The target was a DUF1272 domain-containing protein from Roseobacteraceae.

Target sequence (residues given without a prefix): MLTLHPNCEICDADLPPETDQARICTYECTYCASCAEAVLKGVCPNCGGNIVPRPIRPKGAWRSGTGLENHPASTTRRHNKYSVEDRKALSDKLKDRPAQDR

Starting antibody Fv (heavy chain H: and light chain L:, each numbered sequentially): VH: QVQLVQSGAEVKKPGASVKVSCKASGYTLTRYFLNWVRQATGQGLEWMGGMHLNVGLTGYAQKFQGRVTMTTNTAISTAYMELSSLRSEDTAVYYCVRTKISYGRGISSGWSDPWGQGTLVTVSS VL: QSVLTQPPSASGTPGQRVTISCSGSSSIFEKHAISWYQQLPGTAPKLLIYSDNKRASGVPDRFSGSKSGTSASLAIGGLQSEDEADYYCAAFEFSEKPVWVFGGGTRLTVL

Co-folded model of the target and the binder:
């Protein structure tokens, strides 16, 4: 199940479940749209994969056992461990390569 | 308990420099924006510059570009603001502030909490 | 240059409701929420309201914020003598570099 992480791993901005500004990689590393675009250049510093809009989990259970009321967002904050230089190096290597060719 | 504790008041002569320290406790300094704001007596708040170490970003207000430098010593959780070529109009209380961000539906929200207690810098001949 | 405009002063009597306005460009108000700060004489500013209308921890519910169009308001109900202070609105812009935009401040007098 997709974990809704509470914050951008680069700038620590809050990313509540209802935001349209959250972005994720295939391993669910979570970034704000500004960091994903301007800082990371569409390259996850953890896996090198592309970064896409995070789906929004509905508040209510439109089907039994679904929604935030049954599956709340995570409250565990996470932070990227790579230096500015390490992130830039990976982004420069991969940003111009289509995600399916990485 | 999140706190910002600043260095003590300073008296400087015109042309000198001042370096104000800001020690963070209760949070990780590199994970948030840290901003510097000053206030001359009877005047409003004036943003000087800010930084975010994890983002790798530093910005200065154009008015202070070339005179202000903001640095950190992360080992002791301390930020510094240095202002050079001091003039009498630089007499003010200098604050460091932590800035938090949240993203809503297409908008961003930033707010400063906590504020340091302030450091009075007096520039007199 | 982005500017937030506040009246320089406001006044009220104990028990009254007072509002303090903050106006600015559509580029600020469409993209950024407003925060409000109280500065008591001789002290550092203190966060009152963030994200347009959310009270900071420990702030009484007689303080409230709102935003509509290119204007934001801080309302203080049940005015008390300890509310005599300077009040600032602000927005934080973050794109290529950080920028704080502060209003000029409003000095509230309790008569």
């Amino acid at each position: 199940m997709l974990t809704l992480h509470p914050n951008c791993e680069i700038c620590d901005a809050d990313l509540p479940p209802e935001t349209d500004q959250a972005r994720i990689c295939t391993y669910e590393c979570t970034y704000c749209a500004s960091c994903a675009e301007a800082v990371l250049k569409g390259v996850c510093p953890n896996c090198g994969g592309n970064i896409v809009p995070r789906p929004i989990r509905p508040k209510g259970a439109w089907r039994s056992g679904t929604g935030l009321e049954n599956h709340p967002a995570s409250t565990t904050r996470r932070h990227n461990k790579y230096s500015v230089e390490d992130r830039k190096a990976l982004s420069d290597k991969l940003k111009d390569r289509p995600a399916q060719d990485r | 308990q999140v706190q910002l504790v600043q260095s003590g008041a300073e008296v400087k002569k015109p042309g000198a420099s001042v370096k104000v320290s800001c020690k963070a406790s209760g949070y990780t300094l590199t994970r948030y924006f840290l901003n510097w704001v000053r206030q001359a007596t009877g005047q409003g708040l004036e943003w000087m510059g800010g930084m975010h170490l994890n983002v790798g970003l530093t910005g200065y207000a154009q008015k202070f570009q070339g005179r202000v430098t903001m640095t950190t010593n992360t080992a002791i959780s301390t930020a510094y603001m240095e202002l050079s070529s001091l003039r009498s109009e630089d007499t003010a209380v200098y604050y460091c502030v932590r800035t938090k961000i949240s993203y809503g539906r297409g908008i961003s929200s930033g707010w400063s909490d906590p504020w340091g207690q302030g450091t009075l810098v007096t520039v007199s001949s | 240059q982005s500017v937030l405009t506040q009246p320089p002063s406001a006044s009220g009597t104990p028990g009254q409701r007072v509002t303090i306005s903050c106006s600015g460009s559509s580029s600020i108000f469409e993209k950024h929420a407003i925060s409000w700060y109280q500065q008591l004489p001789g002290t550092a500013p203190k966060l009152l309201i963030y994200s347009d209308n959310k009270r900071a921890s420990g702030v009484p519910d007689r303080f409230s914020g709102s935003k509509s169009g290119t204007s934001a308001s801080l309302a203080i109900g049940g005015l008390q003598s300890e509310d005599e202070a300077d009040y600032y609105c602000a927005a934080f812009e973050f794109s290529e570099k950080p920028v704080w935009v502060f209003g000029g401040g409003t000095r509230l007098t309790v008569l």

All structures and binding effects described here were predicted by computation, not measured.

## Trial 1

We began with H:Arg31→Ile and H:Gly106→Asp. The arginine had rested against His79 and hydrogen-bonded to it, while the glycine's backbone bonded to Asp20.

The variant's predicted engagement with the target remained about steady, so the starting design stayed the template. Isoleucine still lay against His79, but both hydrogen bonds went, as did one from H:Tyr103 to Thr19. New bonds from H:Asn54 to Ile10 and H:Arg105 to Asp20 may have compensated.

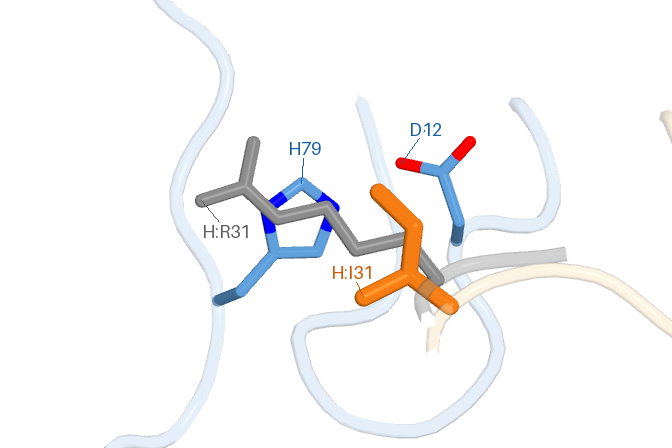
H:Arg31→Ile beside Asp12 and His79, with the old side chain gray, the new one orange and target residues blue. These views use one predicted model apiece and draw its polar contacts as dashes; the text counts only contacts that most of the models share.

## Trial 2

Next came H:Val55→Leu, H:Ser102→Arg and H:Gly104→Asn. The valine had touched Ile10 and Cys11, the serine had grazed Asp14 and Pro16, and the backbones at 55 and 104 had bonded to Arg87 and Thr19, respectively.

Swapped into the template, these mutations severely impaired predicted binding. H:Arg102 formed a salt bridge with Asp14, but both backbone bonds disappeared. Larger side chains may have pushed the loops out of position.

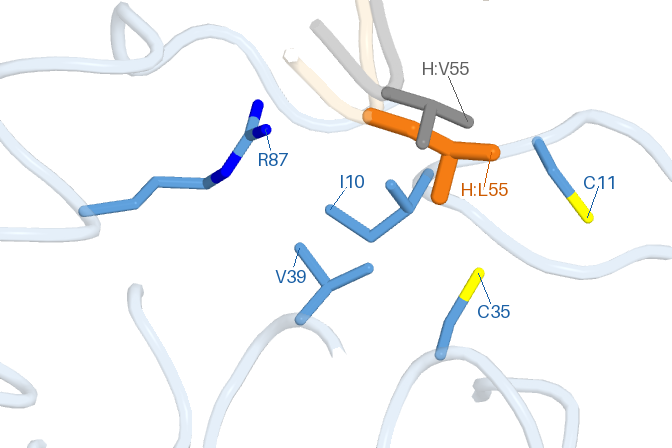
H:Val55→Leu with Ile10, Cys11, Cys35, Val39 and Arg87.

## Trial 3

H:His52→Ile and H:Asn54→Glu both lay in CDR-H2. The histidine had pressed against Cys11 and bonded to its backbone, and the asparagine's backbone had bonded to Arg87.

With this pair, the modelled complex was far less stable. Glutamate gained a salt bridge to Arg87, but isoleucine's side chain could not hydrogen-bond to Cys11. H:Val55 also lost its Arg87 bond, and H:Arg105 approached the similarly charged Lys59. The added ion pair apparently could not cover these costs.

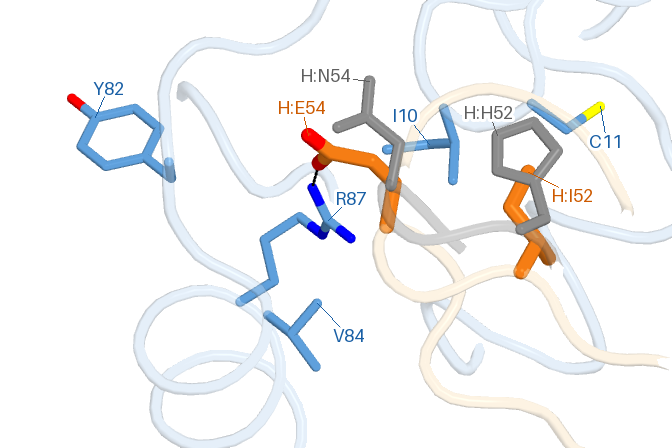
H:Asn54→Glu and H:His52→Ile with Ile10, Cys11, Tyr82, Val84 and Arg87.

## Trial 4

This trial combined H:Tyr103→Leu, H:Gly104→Leu and L:Phe94→Val. The tyrosine had nestled among Ala13, Leu15, Gln21 and Cys32, its backbone bonding to Asp14 and Thr19. The glycine also bonded to Thr19, and the phenylalanine brushed Ser34.

On introducing them, we saw looser predicted binding. H:Leu103 kept the tyrosine's partners, though perhaps without the fit of a flat ring. H:Leu104 traded its hydrogen bond for contact with Glu18 and Thr19, and L:Val94 fell out of reach. Any of the three could have contributed.

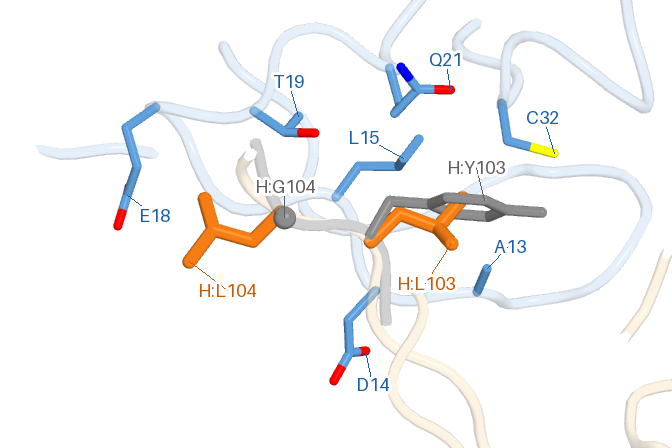
H:Tyr103→Leu and H:Gly104→Leu with Ala13, Asp14, Leu15, Glu18, Thr19, Gln21 and Cys32.

## Trial 5

Here the mutations were H:Arg31→Lys, H:Tyr32→Phe and H:Ile101→Leu. The first two residues had touched and hydrogen-bonded to His79 and Asp12, respectively. The isoleucine lay against Ala13 and paired backbones with Asp14.

Once evaluated, this binder was predicted to hold about as strongly as the template, which we kept. Leucine preserved the contacts at 101, while L:Phe94 gained a hold on Ser34. The bonds to His79 and Asp12 vanished, suggesting that neither was essential.

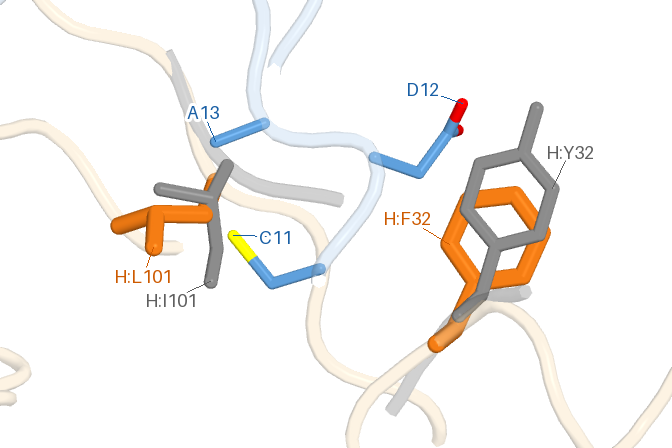
H:Ile101→Leu and H:Tyr32→Phe with Cys11, Asp12 and Ala13.

## Trial 6

H:Arg31→Ser, H:Tyr103→Thr and L:Phe94→Leu shrank the residues facing His79, the Ala13–Leu15–Gln21–Cys32 patch and Ser34, respectively.

The takeaway was that predicted binding deteriorated sharply. The binder could not be placed reliably on the target, so there were no new contacts to interpret. Losing the tyrosine's broad surface was a plausible cause, but an unproven one.

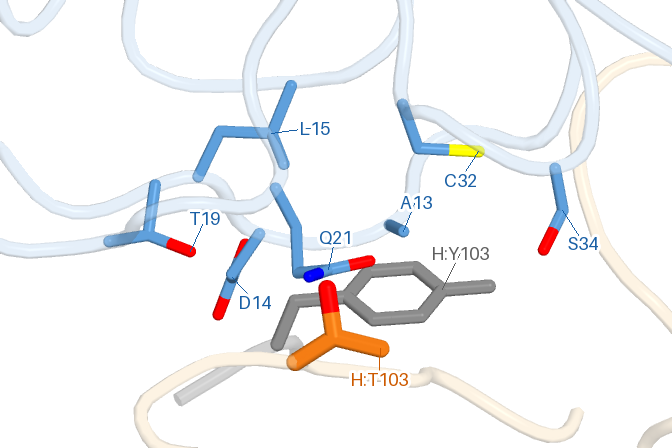
H:Tyr103→Thr with Ala13, Asp14, Leu15, Thr19, Gln21, Cys32 and Ser34.

## Trial 7

We then tried H:Tyr32→Trp, H:Ser102→Asn and H:Arg105→Met. The tyrosine had bonded to Asp12, the serine had skimmed Asp14 and Pro16, and the arginine had lightly touched Glu18 and Asp20.

This variant's engagement with the target was predicted to fade. Tryptophan only grazed Asp12, asparagine settled against Asp14, and methionine reached Thr19, Asp20 and Ile56. A greasy side chain may have suited that largely polar spot poorly, though the contacts offered no clear explanation.

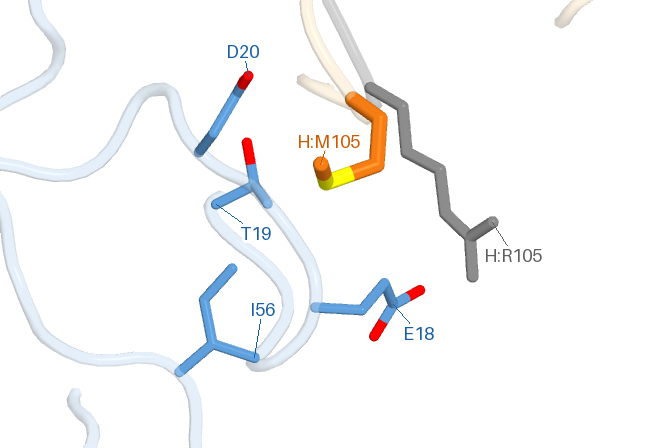
H:Arg105→Met with Glu18, Thr19, Asp20 and Ile56.

## Trial 8

H:Arg31→Ser was paired with H:Tyr103→Val, altering the His79 contact and the ring that spanned Ala13, Leu15, Gln21 and Cys32.

Placed in the template, the pair greatly impaired modelled binding. Serine still touched His79. Valine kept both backbone bonds but, of the ring's partners, reached only Gln21, and H:Val55 lost Ile10 and Arg87. As with threonine, a short branched side chain at 103 seemed unable to cover the patch.

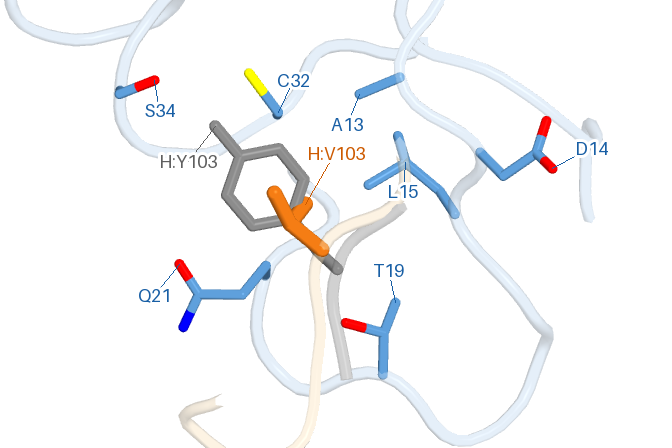
H:Tyr103→Val with Ala13, Asp14, Leu15, Thr19, Gln21, Cys32 and Ser34.

## Trial 9

H:Asn54→Asp and H:Val55→Tyr changed neighbors whose backbones both bonded to Arg87. The valine also leaned on Ile10 and Cys11.

Once the binder acquired them, the computed complex was much less stable. Aspartate kept its backbone bond. Tyrosine reached Cys11, Cys35 and Val39 and bonded to Ser34, but gave up Ile10 and Arg87. Like leucine earlier, it may have been too bulky for this position.

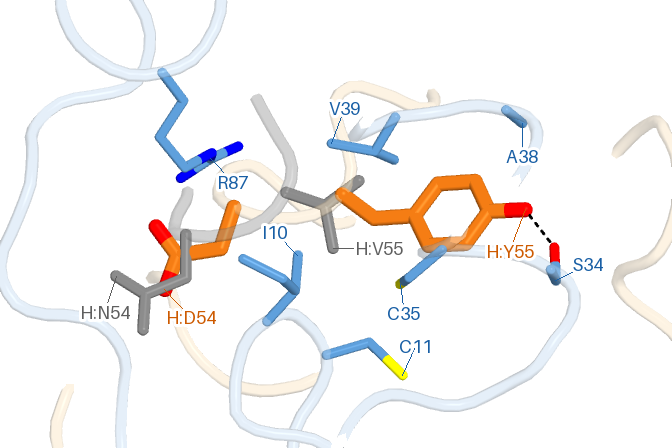
H:Val55→Tyr and H:Asn54→Asp with Ile10, Cys11, Ser34, Cys35, Ala38, Val39 and Arg87.

## Trial 10

Next were H:Val55→Ala and L:Ser95→Lys. The valine had engaged Ile10, Cys11 and Arg87, whereas the serine had no lasting contact.

With these introduced, we saw tighter predicted binding, and the variant became the template. Both new residues touched the target only lightly, lysine at Ser34 and Ala38. However, H:Leu57 now met Val39, and L:Phe94 rested on Ser34 and bonded to it. A smaller residue at 55 may have let its neighbors settle closer.

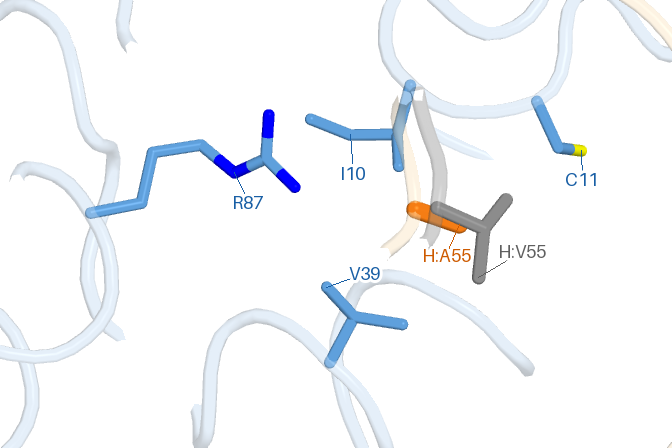
H:Val55→Ala with Ile10, Cys11, Val39 and Arg87.

## Trial 11

H:Leu53→Pro and H:Ile101→Gln replaced a leucine that brushed Val84 and an isoleucine that touched Ala13 and paired backbones with Asp14.

On evaluation, this binder was predicted to bind more strongly, and it took over as template. Both positions kept their contacts, and H:Arg105 moved against Glu18. Proline may have stiffened CDR-H2, or glutamine may have suited the acidic surroundings, but contacts alone did little to explain the gain.

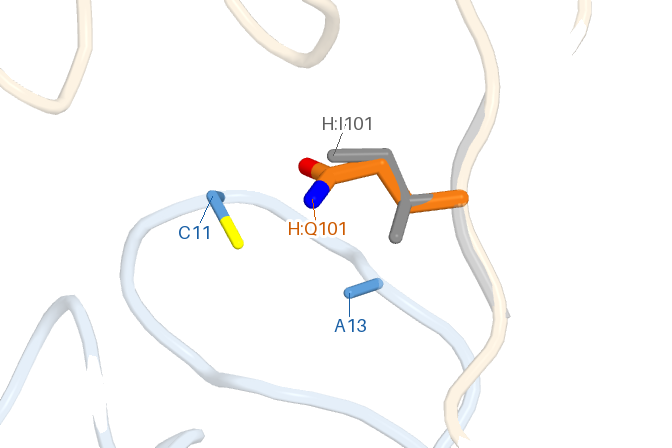
H:Ile101→Gln with Cys11 and Ala13.

## Trial 12

This trial joined H:Phe33→Tyr with L:Lys95→Arg. The phenylalanine had just reached Cys11, and the lysine had grazed Ser34 and Ala38.

The takeaway here was poorer predicted binding. Tyrosine made no lasting contact. L:Arg95 formed a backbone bond to Ser34, while L:Phe94 lost its own bond there and its contact with Cys35. The light-chain loop seemed to have shifted into a less useful position.

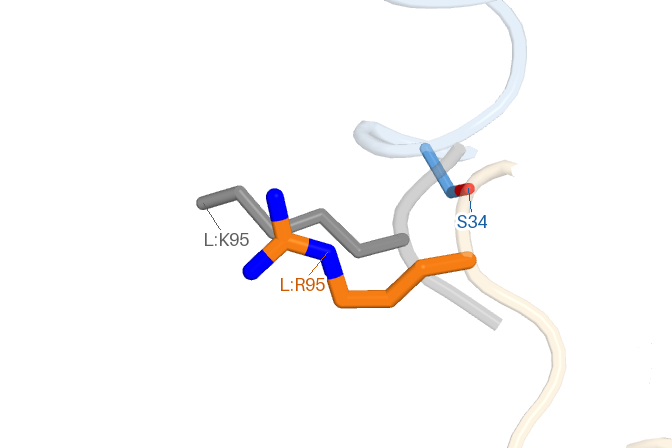
L:Lys95→Arg beside Ser34.

## Trial 13

L:Glu96→Asp and L:Trp100→Leu both fell in CDR-L3. The glutamate had lain against Ala38, and the tryptophan had no persistent target contact.

The variant's modelled engagement stayed about level, and the template was unchanged. The shorter aspartate only brushed Ala38, and leucine stayed clear of the target. Neither original side chain appeared to contribute much.

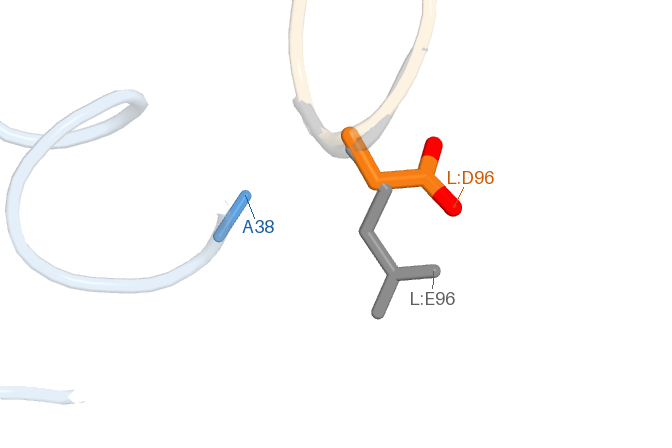
L:Glu96→Asp beside Ala38.

## Trial 14

We combined H:Tyr32→Ser, H:Arg105→Ser and L:Trp100→Leu. The tyrosine had touched and bonded to Asp12, the arginine had rested on Glu18, and the tryptophan lay away from the target.

Swapped in together, they boosted predicted binding and gave a new template. H:Ser105 only skimmed Glu18, and the other two made no lasting contact, so new contacts did not explain the result. Trimming bulk may have eased the fit, more likely in the heavy chain, since L:Leu100 had already appeared in a neutral trial.

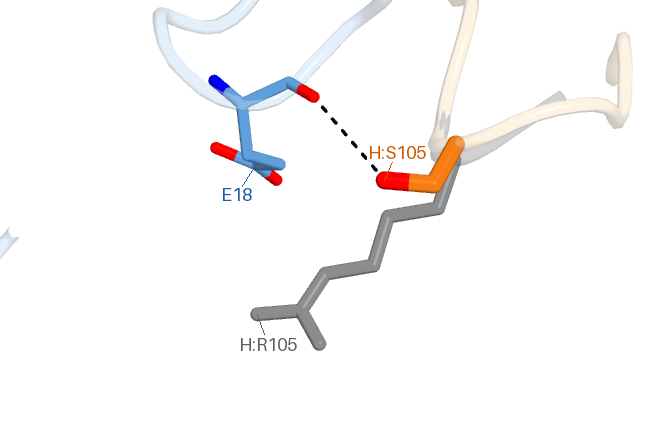
H:Arg105→Ser beside Glu18.

## Trial 15

H:Ala55→Val came with H:Leu57→Trp. The alanine had lightly touched Ile10, Val39, Val84 and Arg87, and the leucine had sat against Val39.

With both acquired, the complex was predicted to be less stable. Valine regained Cys11 and the Arg87 bond, but tryptophan lost touch with the target. The bonds from H:Asn54 to Ile10 and L:Phe94 to Ser34 also broke, suggesting that the extra bulk disturbed the seating.

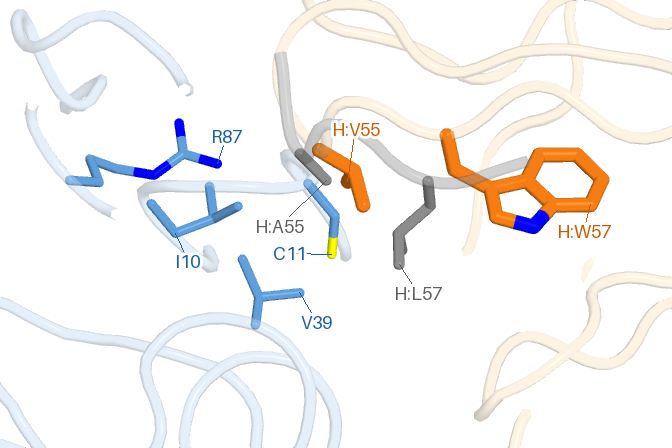
H:Ala55→Val and H:Leu57→Trp with Ile10, Cys11, Val39 and Arg87.

## Trial 16

Here H:Ala55→Val accompanied H:Arg31→Ser. The alanine had sat loosely near Ile10 and Val39, and the arginine against His79.

When we introduced them, computed binding loosened. Serine left His79 and only grazed Cys11 and Asp12. Valine recovered its Cys11 and Arg87 contacts, and H:Asn54 gained a bond to Arg87, but H:Leu57 came away from Val39. The lost packing apparently outweighed the added hydrogen bonds.

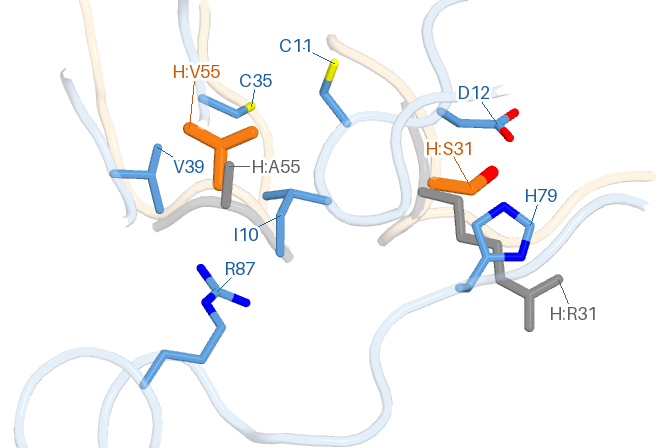
H:Ala55→Val and H:Arg31→Ser with Ile10, Cys11, Asp12, Cys35, Val39, His79 and Arg87.

## Trial 17

H:Ala55→Val, H:Gln101→Ile and L:Leu100→Trp each restored a starting residue. The alanine had made only glancing contacts, the glutamine had engaged Ala13 and Asp14, and the leucine had no steady partner.

Evaluated against the template, this binder was predicted to bind more weakly. Valine touched Ile10 and Cys11, and the other two positions behaved as before. H:Leu57 again lost Val39, supporting the idea that valine at 55 obstructed that contact, although it was never tested alone.

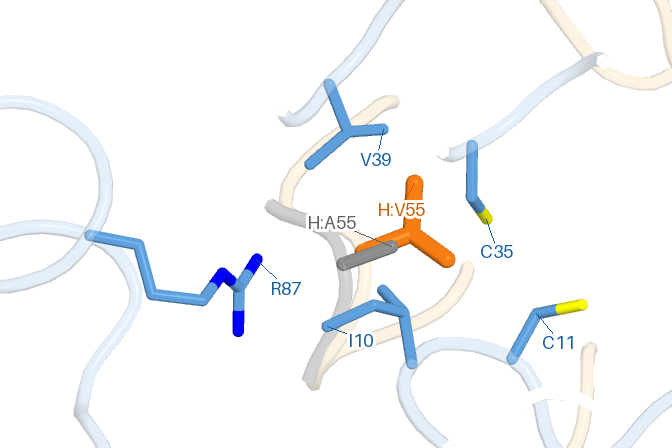
H:Ala55→Val with Ile10, Cys11, Cys35, Val39 and Arg87.

## Trial 18

H:Leu57→Ile and H:Ser105→Asp changed the residue resting on Val39 and the one skimming Glu18.

The takeaway was that predicted binding held about steady, so the template stood. Isoleucine, similar in size and equally nonpolar, kept Val39. Aspartate put a negative charge near Glu18 with no evident net cost, perhaps because this position was peripheral.

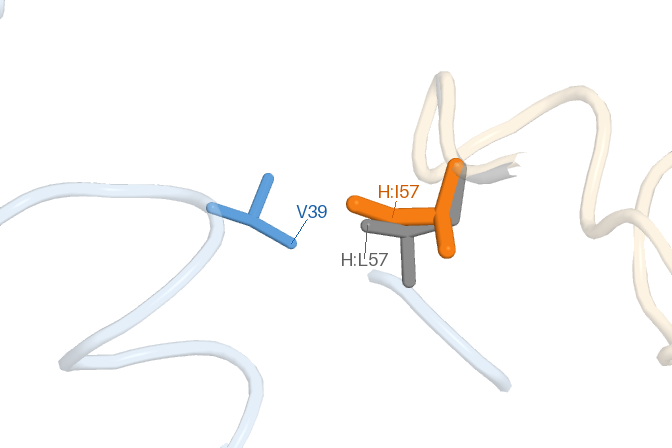
H:Leu57→Ile beside Val39.

## What the target wanted

The best design came from trial 14. It carried H:Tyr32→Ser, H:Leu53→Pro, H:Val55→Ala, H:Ile101→Gln, H:Arg105→Ser, L:Ser95→Lys and L:Trp100→Leu, and was predicted to bind far better than the start, with a confidently modelled interface.

Its sequence was: VH: QVQLVQSGAEVKKPGASVKVSCKASGYTLTRSFLNWVRQATGQGLEWMGGMHPNAGLTGYAQKFQGRVTMTTNTAISTAYMELSSLRSEDTAVYYCVRTKQSYGSGISSGWSDPWGQGTLVTVSS VL: QSVLTQPPSASGTPGQRVTISCSGSSSIFEKHAISWYQQLPGTAPKLLIYSDNKRASGVPDRFSGSKSGTSASLAIGGLQSEDEADYYCAAFEFKEKPVLVFGGGTRLTVL

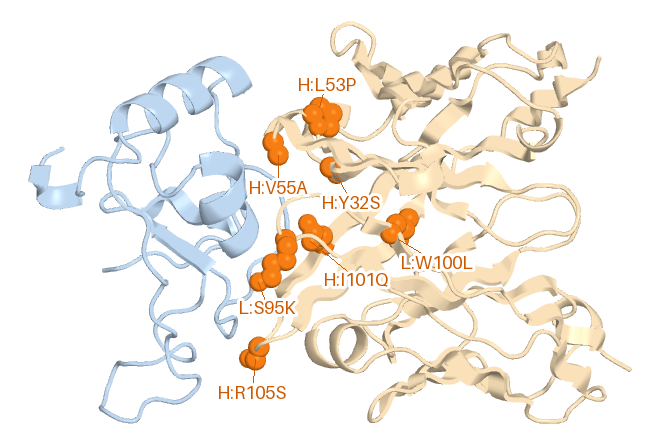
The final complex, with the target pale blue, the binder pale orange and side chains differing from the start as orange spheres.

Since mutations always came in groups, the individual preferences were inferences. In CDR-H3, the predictions favored a broad aromatic side chain at H:103 across Ala13, Leu15, Gln21 and Cys32, with the backbones of H:101 and H:103 bonded to Asp14. In CDR-H2, they favored histidine at H:52 and asparagine at H:54, bonding to the backbones of Cys11 and Ile10. They also favored a small residue at H:55 and a medium aliphatic one at H:57 against Val39. L:Phe94 on Ser34 and Cys35, and a sizeable H:31 side chain on His79, completed the interface, while serine served well at H:32 and H:105.

The predictions argued against shrinking H:103, enlarging H:55, H:57, H:102 or H:104, and making H:54 acidic. Added salt bridges did not rescue variants that lost hydrogen bonds involving the backbone. The modelled gains came with trimmed side chains and preserved core contacts.